# Replacing side chains in a minibinder for a NIPSNAP protein

The target is a NIPSNAP domain-containing protein from Gammaproteobacteria.

Target sequence: MMFEIRSYHYDPSKFAAYKKWAVDEAVPFLKANLNVVGFWLDDGSAVELTGSDPTPHKHGAANVTWIIKWESEADRDRGFEEVLGGEGWQDIWSRHPDADGYLQMEARFAEEI

Starting minibinder, 70 residues: GRRFVKVELASRRALDDGRAEVVFLLRDERGEPAPRPTIVYVPRNPDGRFDLLNAYQRASDVAVRLNAAQ

Structure prediction before any mutation:
């Protein structure tokens, strides 16, 4: 059992088009075909940054975050091949507004406690 | 022309320079692969894991560009 936590800094000037594509097409498809724990888009709220060293990320807070639950590394490999490599996803991806808009993408891997 | 509709992972291997080489076959509506494979290089973590989703996205962009060029 593992969790893949993805955080993106998508170009703010292109984010409205990204949100529309994500809401209308990508997220419903991903939720229907993968074990998506959640998919969150920045709502314009102020970021709260605190702690003993509140140094901001150079691109600010991530504006896209989503989490995928995998049963195993093998389940992840199969999920990519069957879902992200498949015709359904390729069709949706063909309408992505701008793949160059991903200024930075972070993937972290965690276990649930 | 041919329309590429699937992205298949053919192989992956670690490189000495800290990257992973990921090879994809782009398949058309009949299941036939493009004449040349699509090769993507992504960073590899110290623990050996790499961003496979990013690799698939980059291969998907190649398919989009090939389809648009026809």
């Amino acid at each position: 059992m593992m969790f893949e936590i993805r955080s993106y800094h998508y170009d703010p000037s292109k984010f409205a088009a990204y949100k529309k594509w994500a809401v209308d097409e990508a997220v419903p498809f991903l939720k229907a075909n993968l074990n998506v724990v959640g998919f969150w888009l920045d709502d314009g709220s102020a970021v709260e940054l605190t702690g003993s060293d509140p140094t901001p990320h150079k691109h600010g807070a991530a504006n896209v975050t989503w989490i995928i639950k995998w049963e195993s590394e093998a389940d992840r490999d199969r999920g990519f091949e069957e879902v992200l490599g498949g015709e359904g996803w390729q069709d949706i991806w063909s309408r992505h507004p701008d793949a160059d808009g991903y200024l930075q993408m972070e993937a972290r891997f965690a276990e649930e406690i | 022309g041919r329309r590429f509709v699937k992205v298949e992972l053919a192989s992956r291997r670690a490189l000495d320079d800290g990257r992973a080489e990921v090879v994809f076959l782009l398949r058309d509506e009949r299941g036939e692969p493009a004449p040349r494979p699509t090769i993507v290089y992504v960073p590899r973590n110290p623990d050996g894991r790499f961003d496979l989703l990013n690799a698939y996205q980059r291969a998907s962009d190649v398919a989009v560009r090939l389809n648009a060029a026809q």

Nothing here is measured in a lab: every structure is predicted, and every outcome reflects how a model rates the interface.

## R49Q/D61Y

What happens with glutamine at loop position 49 and tyrosine at helix position 61? The variant scores far below the starting design, which remains the working design. Binder R49 forms a salt bridge with the target's E73, whereas neutral Q49 only rests against target M2 and F109. Y61 gains contacts with target A99 and D100, but these apparently do not make up for what is lost.

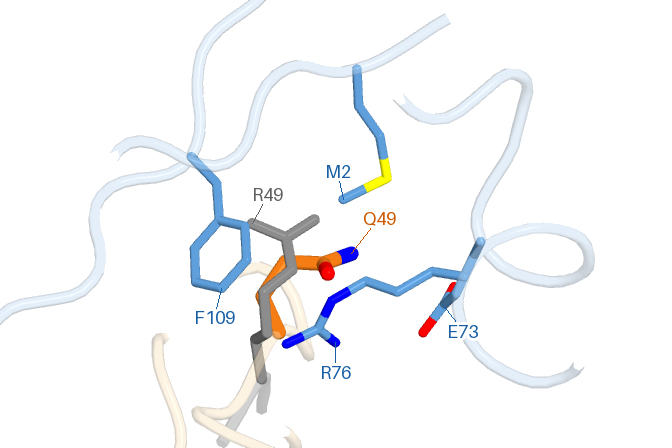
R49Q, with the old side chain in gray, the new one in orange, and target residues M2, E73, R76 and F109 in blue. Each close-up shows one of several predicted models, with close polar atoms joined by dashes; the text follows the consensus of the predictions, so the two can differ.

## S60M/D61S

How does the helix fare with methionine at 60 and serine at 61? It comes out behind in the prediction. Binder S60 hydrogen-bonds to the target's Q90 and lies against W93. Methionine trades that bond for wider packing that reaches target G85 and W89, while S61 adds a hydrogen bond to W93. More contact does not mean a better interface here.

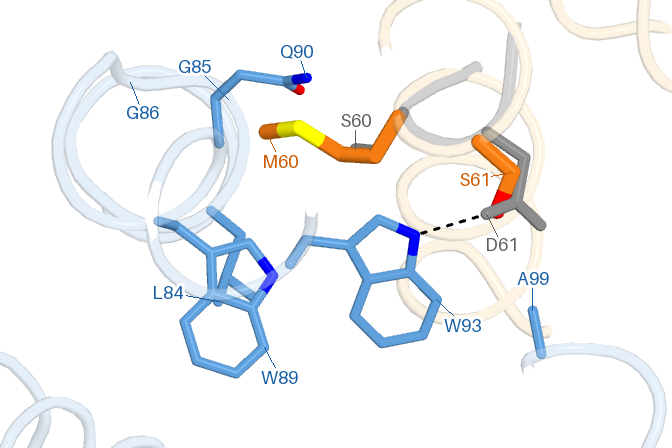
S60M/D61S beside target G85, W89, Q90 and W93.

## R58Q/D61S

What if D61S is paired with glutamine at helix position 58? This variant ranks higher and becomes the working design. D61 only grazes the target's W93 and A99, while the small, neutral serine hydrogen-bonds to W93. Position 58 has no lasting target contact before or after. The new bond is a plausible benefit, which casts suspicion on S60M in the previous variant, though R58Q may also contribute.

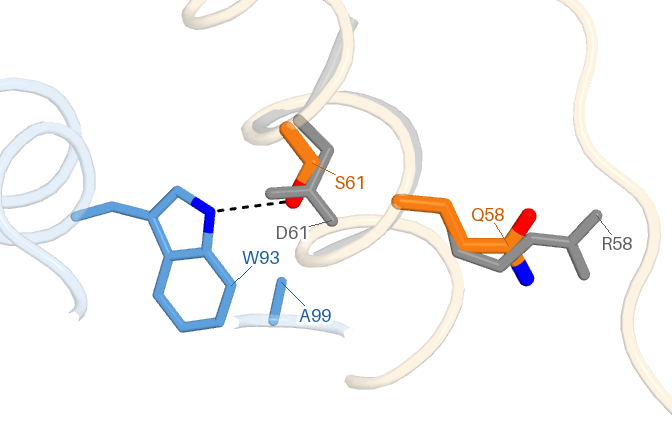
R58Q/D61S with target W93 and A99.

## F4L/D51Y

What do two loop replacements, leucine at 4 and tyrosine at 51, do? They are predicted to destabilize the complex. Position 4 merely brushes the target's Q90 either way. D51, however, forms a salt bridge with target R6, and tyrosine finds no steady partner. Losing that charge pair is the likelier cause, even though binder N54 picks up a hydrogen bond to R6.

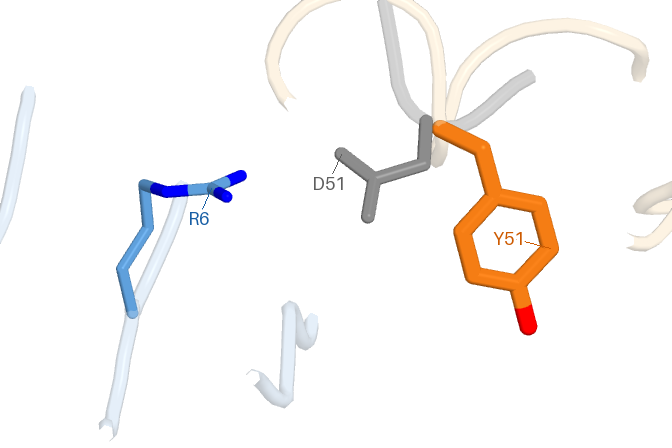
D51Y near the target's R6.

## V7L/Y56H

How about leucine at 7 in the first strand and histidine at 56 in the helix? The variant ranks far lower, and the model cannot place it reliably. In the working design, V7 makes a backbone hydrogen bond with target G85, and Y56 covers target F80, E81, L84 and G85. A smaller, more polar ring may suit that largely hydrophobic patch poorly, but the two effects cannot be separated.

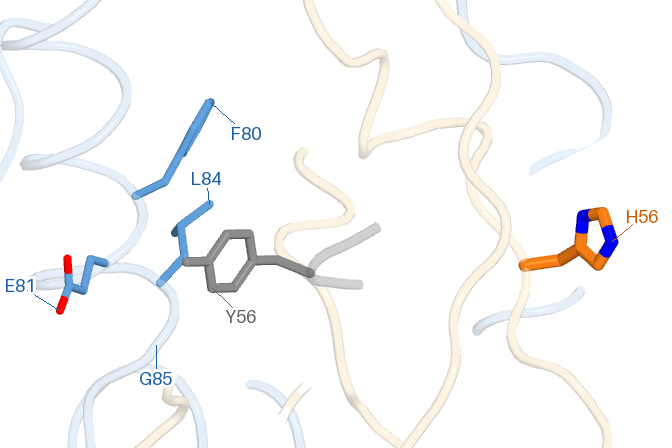
Y56H laid onto the earlier design's pose, with target F80, E81, L84 and G85.

## V42L/V62A

What comes of changing two valines, to leucine in the third strand and alanine in the helix? The variant scores above the working design and takes its place. Neither position holds a target contact before or after, so the contacts do not explain the gain. An adjustment in the binder's own packing is one possibility.

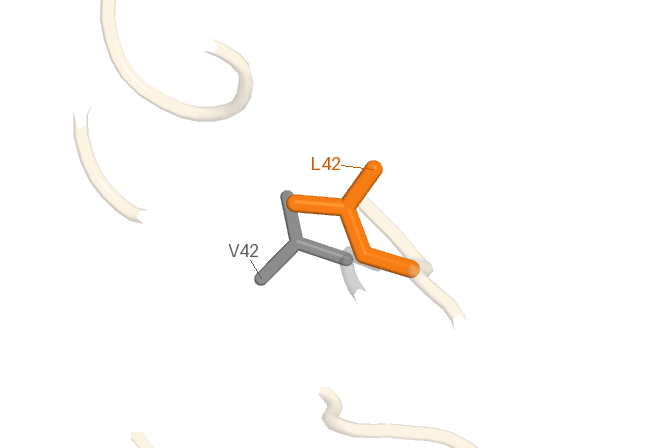
V42L, with no target residue close enough to draw.

## R49Y/S60I

Where do tyrosine at 49 and isoleucine at 60 leave the design? Far behind in the prediction. Y49 still touches the target's F109 but cannot form the salt bridge with E73. I60 lies against target L84, Q90 and W93, without serine's hydrogen bonds to Q90. The missing charge and the bulky, branched side chain in the helix are both plausible costs.

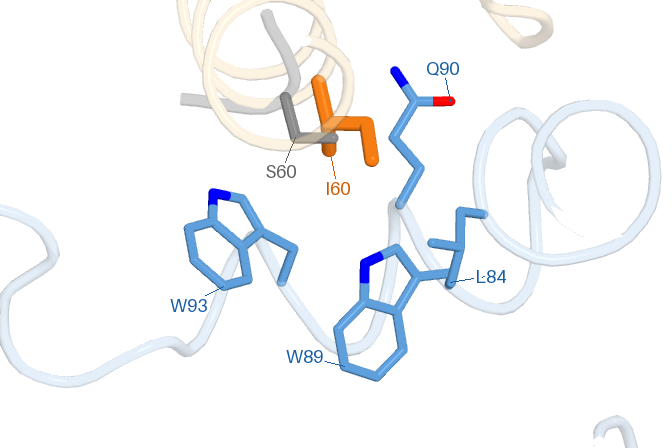
S60I among target L84, W89, Q90 and W93.

## L52I/S60R

How does the helix respond to isoleucine at 52 and arginine at 60? The variant scores far below the working design. Position 52 touches the target's F80 either way. R60 keeps the backbone hydrogen bond to target Q90, loses serine's other bond to it, and reaches target W89 and the backbone of L84. Position 60 may favor a small residue, although isoleucine's branching at 52 could also strain the helix.

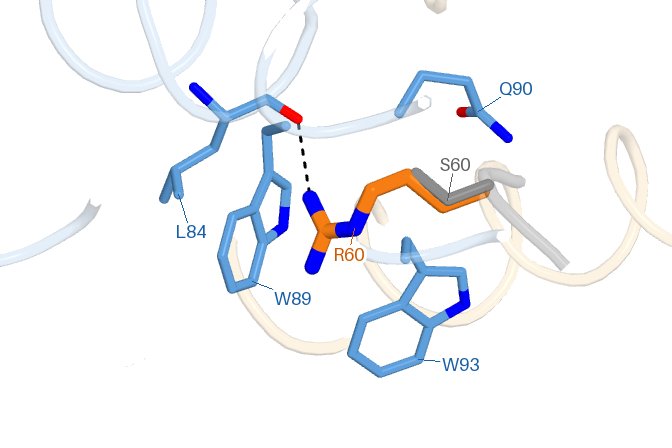
S60R with target L84, W89, Q90 and W93.

## A63L/V64N

Farther along the helix, what do leucine at 63 and asparagine at 64 change? The variant ranks about level, and the working design stays. L63 packs against the target's Q90, which alanine hardly reaches. N64 keeps valine's contact with target S94 and hydrogen-bonds to the backbone of W93. Meanwhile binder S60 loses its backbone bond to Q90, so gains and losses may cancel.

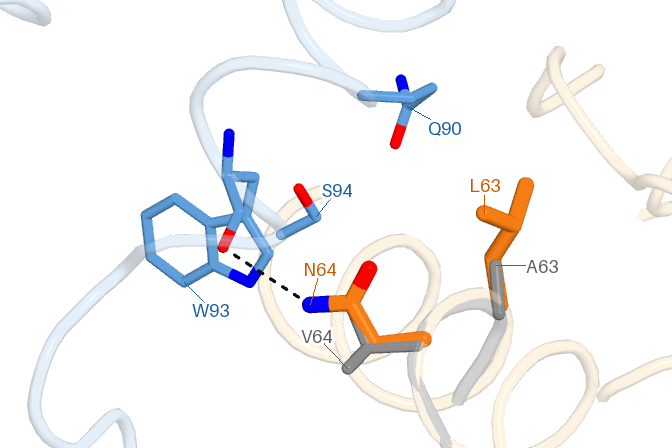
A63L/V64N beside target Q90, W93 and S94.

## Y56A/Q57R

What follows from alanine at 56 and arginine at 57, in the middle of the helix? The variant ranks far lower, with no dependable binding arrangement. Alanine removes the ring that covers target F80, L84 and G85, and arginine puts a charge where Q57 meets target W93. Both variants lacking Y56 lose a clear pose, suggesting that the ring is an anchor, though neither changes it alone.

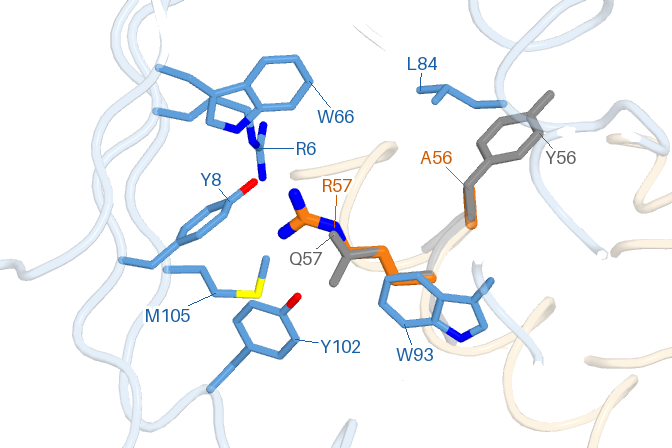
Y56A/Q57R laid onto the earlier design's pose, with target residues including L84, W93, Y102 and M105.

## D51L/Q57K

What is the effect of leucine at loop position 51 with lysine at 57? The pair is predicted to destabilize the complex greatly. K57 preserves glutamine's contact with the target's W93 and adds M105. L51 gives up the salt bridge with target R6 and only skims R76. Removing an acid from beside that arginine probably hurts, and the added positive charge may compound it.

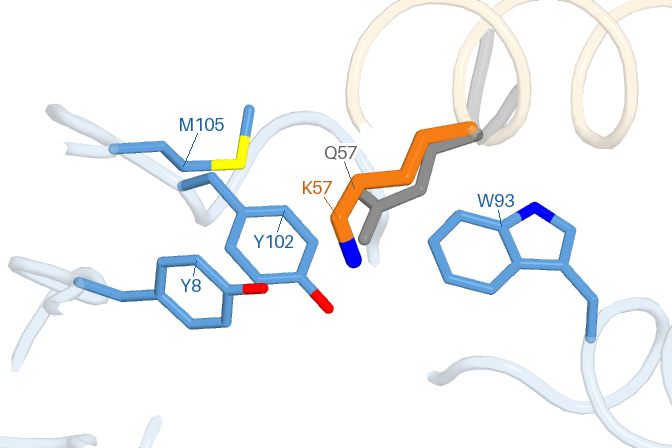
Q57K near target Y8, W93, Y102 and M105.

## L52F/L53R

What if the two leucines early in the helix become phenylalanine and arginine? The variant comes out far behind, and its position on the target is uncertain. In the working design, L52 touches target F80, while L53 nestles among target R6, W66, F80 and L84. Arginine could fit poorly there, or phenylalanine could crowd F80, but without a reliable pose both remain guesses.

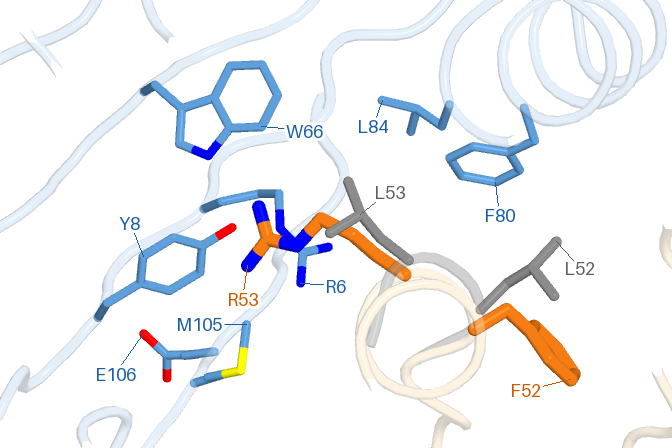
L52F/L53R laid onto the earlier design's pose, with target residues including R6, W66, F80 and L84.

## L53K/S60A

How do lysine at 53 and alanine at 60 compare? The variant scores about the same as the working design and is not carried forward. K53 loses target W66 but still lies against R6, F80 and L84, probably through its long hydrocarbon stem. A60 retains the contact with target W93 and the backbone bond to Q90, and binder Q57 gains target Y102 and M105. In this pairing, at least, a charge at 53 is tolerated and the hydroxyl at 60 is dispensable.

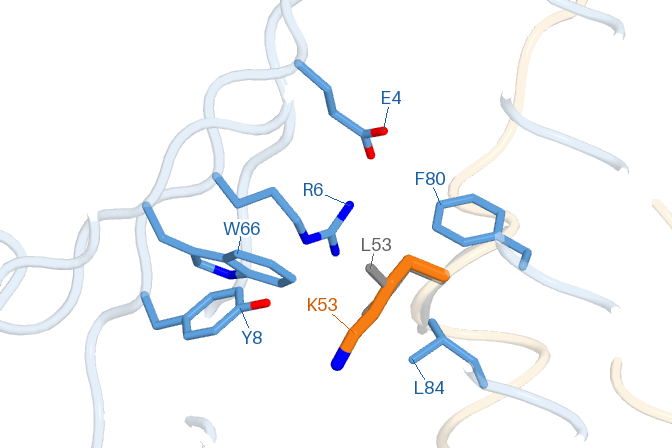
L53K with target residues including R6, W66, F80 and L84.

## R44M/D47A

What happens when two charged loop residues become methionine and alanine? The variant comes out ahead in the prediction and is the new working design. Neither position engages the target steadily in either form, and binder R12 even loses its salt bridge with target D77. The contacts offer no explanation for the improvement.

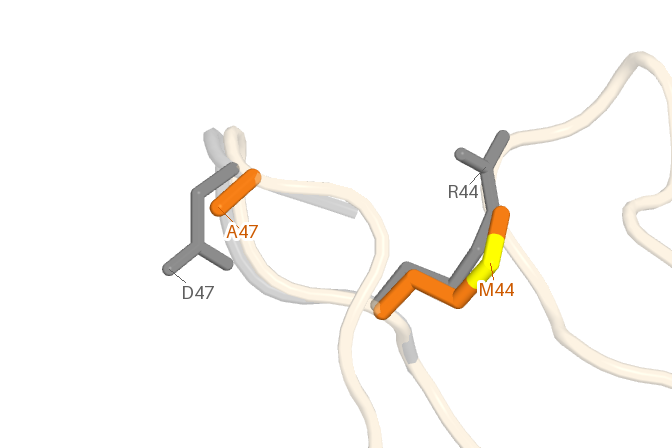
R44M/D47A, with no target residue near enough to show.

## D51N/L52I

Do two conservative replacements, asparagine at 51 and isoleucine at 52, make a difference? Yes, the variant ranks lower. N51 turns the salt bridge with the target's R6 into a hydrogen bond, while I52 keeps leucine's contact with target F80. Because asparagine nearly matches aspartate in shape, the result points toward a need for the charge, although L52I may share the cost.

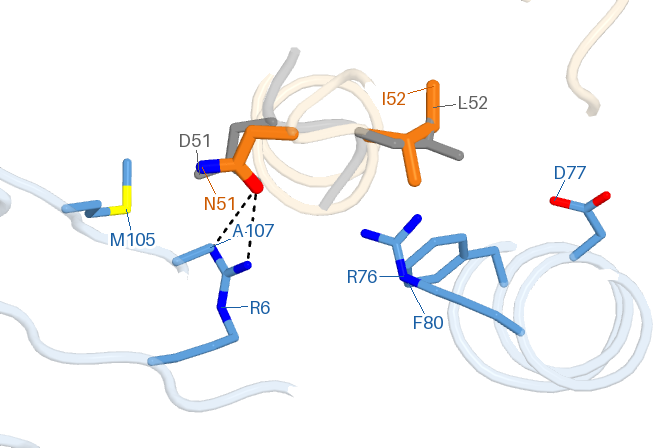
D51N/L52I near target R6, R76, D77 and F80.

## N54L/A63S

What about leucine at 54 and serine at 63, both in the helix? The variant scores below the working design. N54 sits against the target's M105, but leucine makes only glancing contact with it and with target R6. Position 63 scarcely reaches target Q90 either way, and binder S60 loses its backbone bond to Q90. Looser contact at either site could explain the drop.

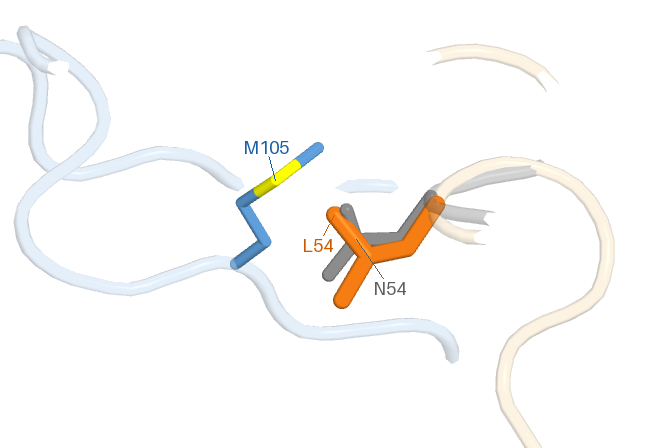
N54L beside the target's M105.

## L52Y/V64L

How does the helix do with two larger side chains, tyrosine at 52 and leucine at 64? It ranks far lower. Y52 still meets the target's F80, and L64 adds target W93 to valine's contact with S94. These contacts do not account for so large a fall.

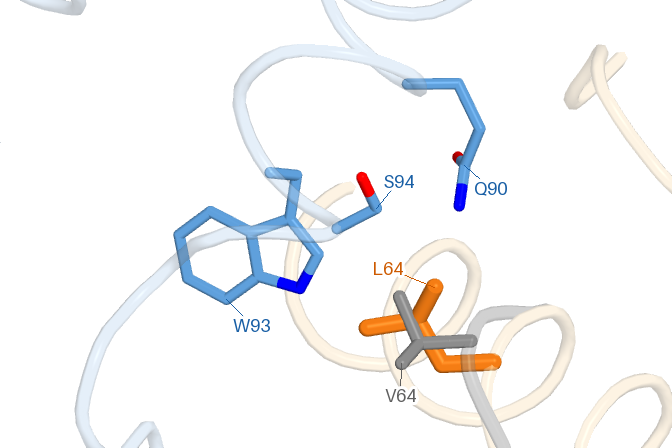
V64L with target Q90, W93 and S94.

## S60G/A63N

What results from glycine at 60 and asparagine at 63? The pair is predicted to destabilize the complex. N63 gains a hydrogen bond to the target's Q90, but G60 loses serine's bonds to Q90 and most of its contact with target W93. Glycine may be too small to fill the site, and it also tends to loosen helices.

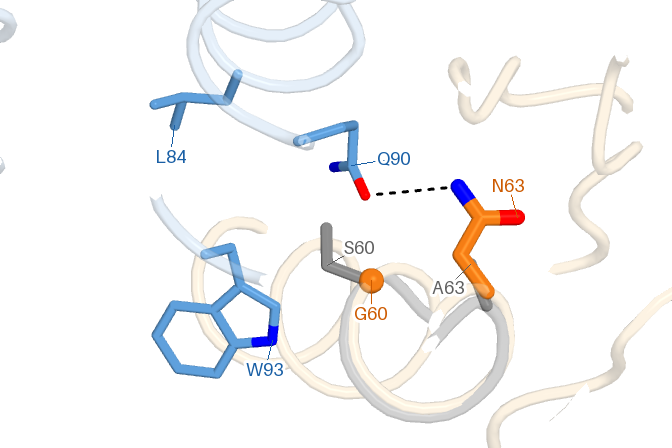
S60G/A63N near target L84, Q90 and W93.

## S60N/A63P

And with asparagine at 60 and proline at 63? The variant scores far below the working design. N60 keeps the contact with target W93 and the backbone bond to Q90, but trades serine's other Q90 bond for one to the backbone of target L84. P63 makes more contact with Q90 than alanine does. Proline lacks the backbone NH that a helix needs, making it a likely culprit alongside the extra bulk at 60.

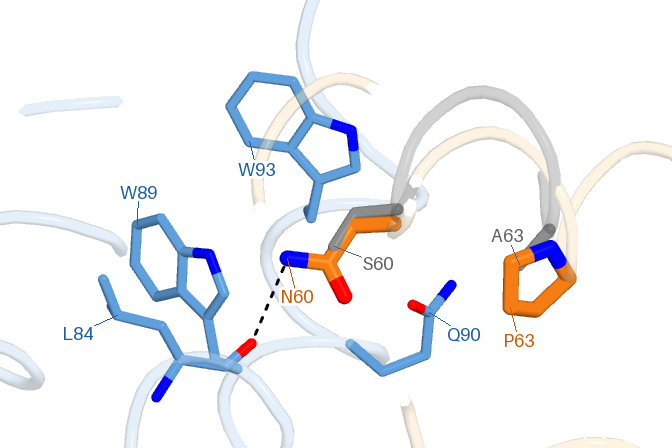
S60N/A63P among target L84, W89, Q90 and W93.

## The final design: V42L/R44M/D47A/R58Q/D61S/V62A

The best design combines R58Q/D61S, V42L/V62A and R44M/D47A. It ranks far higher than the start, and its interface is predicted with confidence. Of the six new residues, only S61 makes steady contact with the target.

Final sequence: GRRFVKVELASRRALDDGRAEVVFLLRDERGEPAPRPTIVYLPMNPAGRFDLLNAYQQASSAAVRLNAAQ

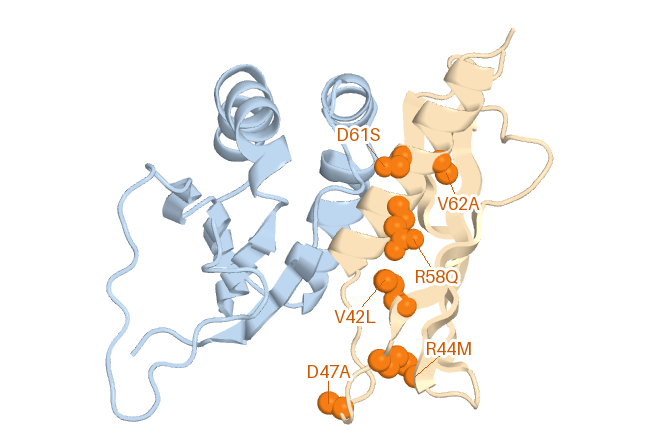
The final complex, with the target in pale blue, the binder in pale orange, and side chains that differ from the start as orange spheres.

## What this target wants from a binder

The predictions favor a helix laid across the target's F80, L84 and W93, supported by a charged loop and by a strand whose V7 bonds to the backbone of target G85. Since replacements come in pairs, preferences at single positions are inferences.

In the binder's helix, the favored residues are L52, L53 and aromatic Y56 over the hydrophobic patch, N54 against target M105, and Q57 against target W93. Lysine can stand in at 53 when paired with S60A. Position 60 does best with serine and tolerates alanine in that pairing, while serine at 61 offers W93 a hydrogen bond. In the loop, the predictions favor positive R49 opposite target E73 and negative D51 opposite target R6.

They disfavor removing either charge, replacing L52 or Y56, putting glycine or anything larger than serine at 60, and introducing proline into the helix. Added contacts alone are a poor guide. The variants that come out ahead leave the central contacts in place and change residues at the edge of the interface or away from it.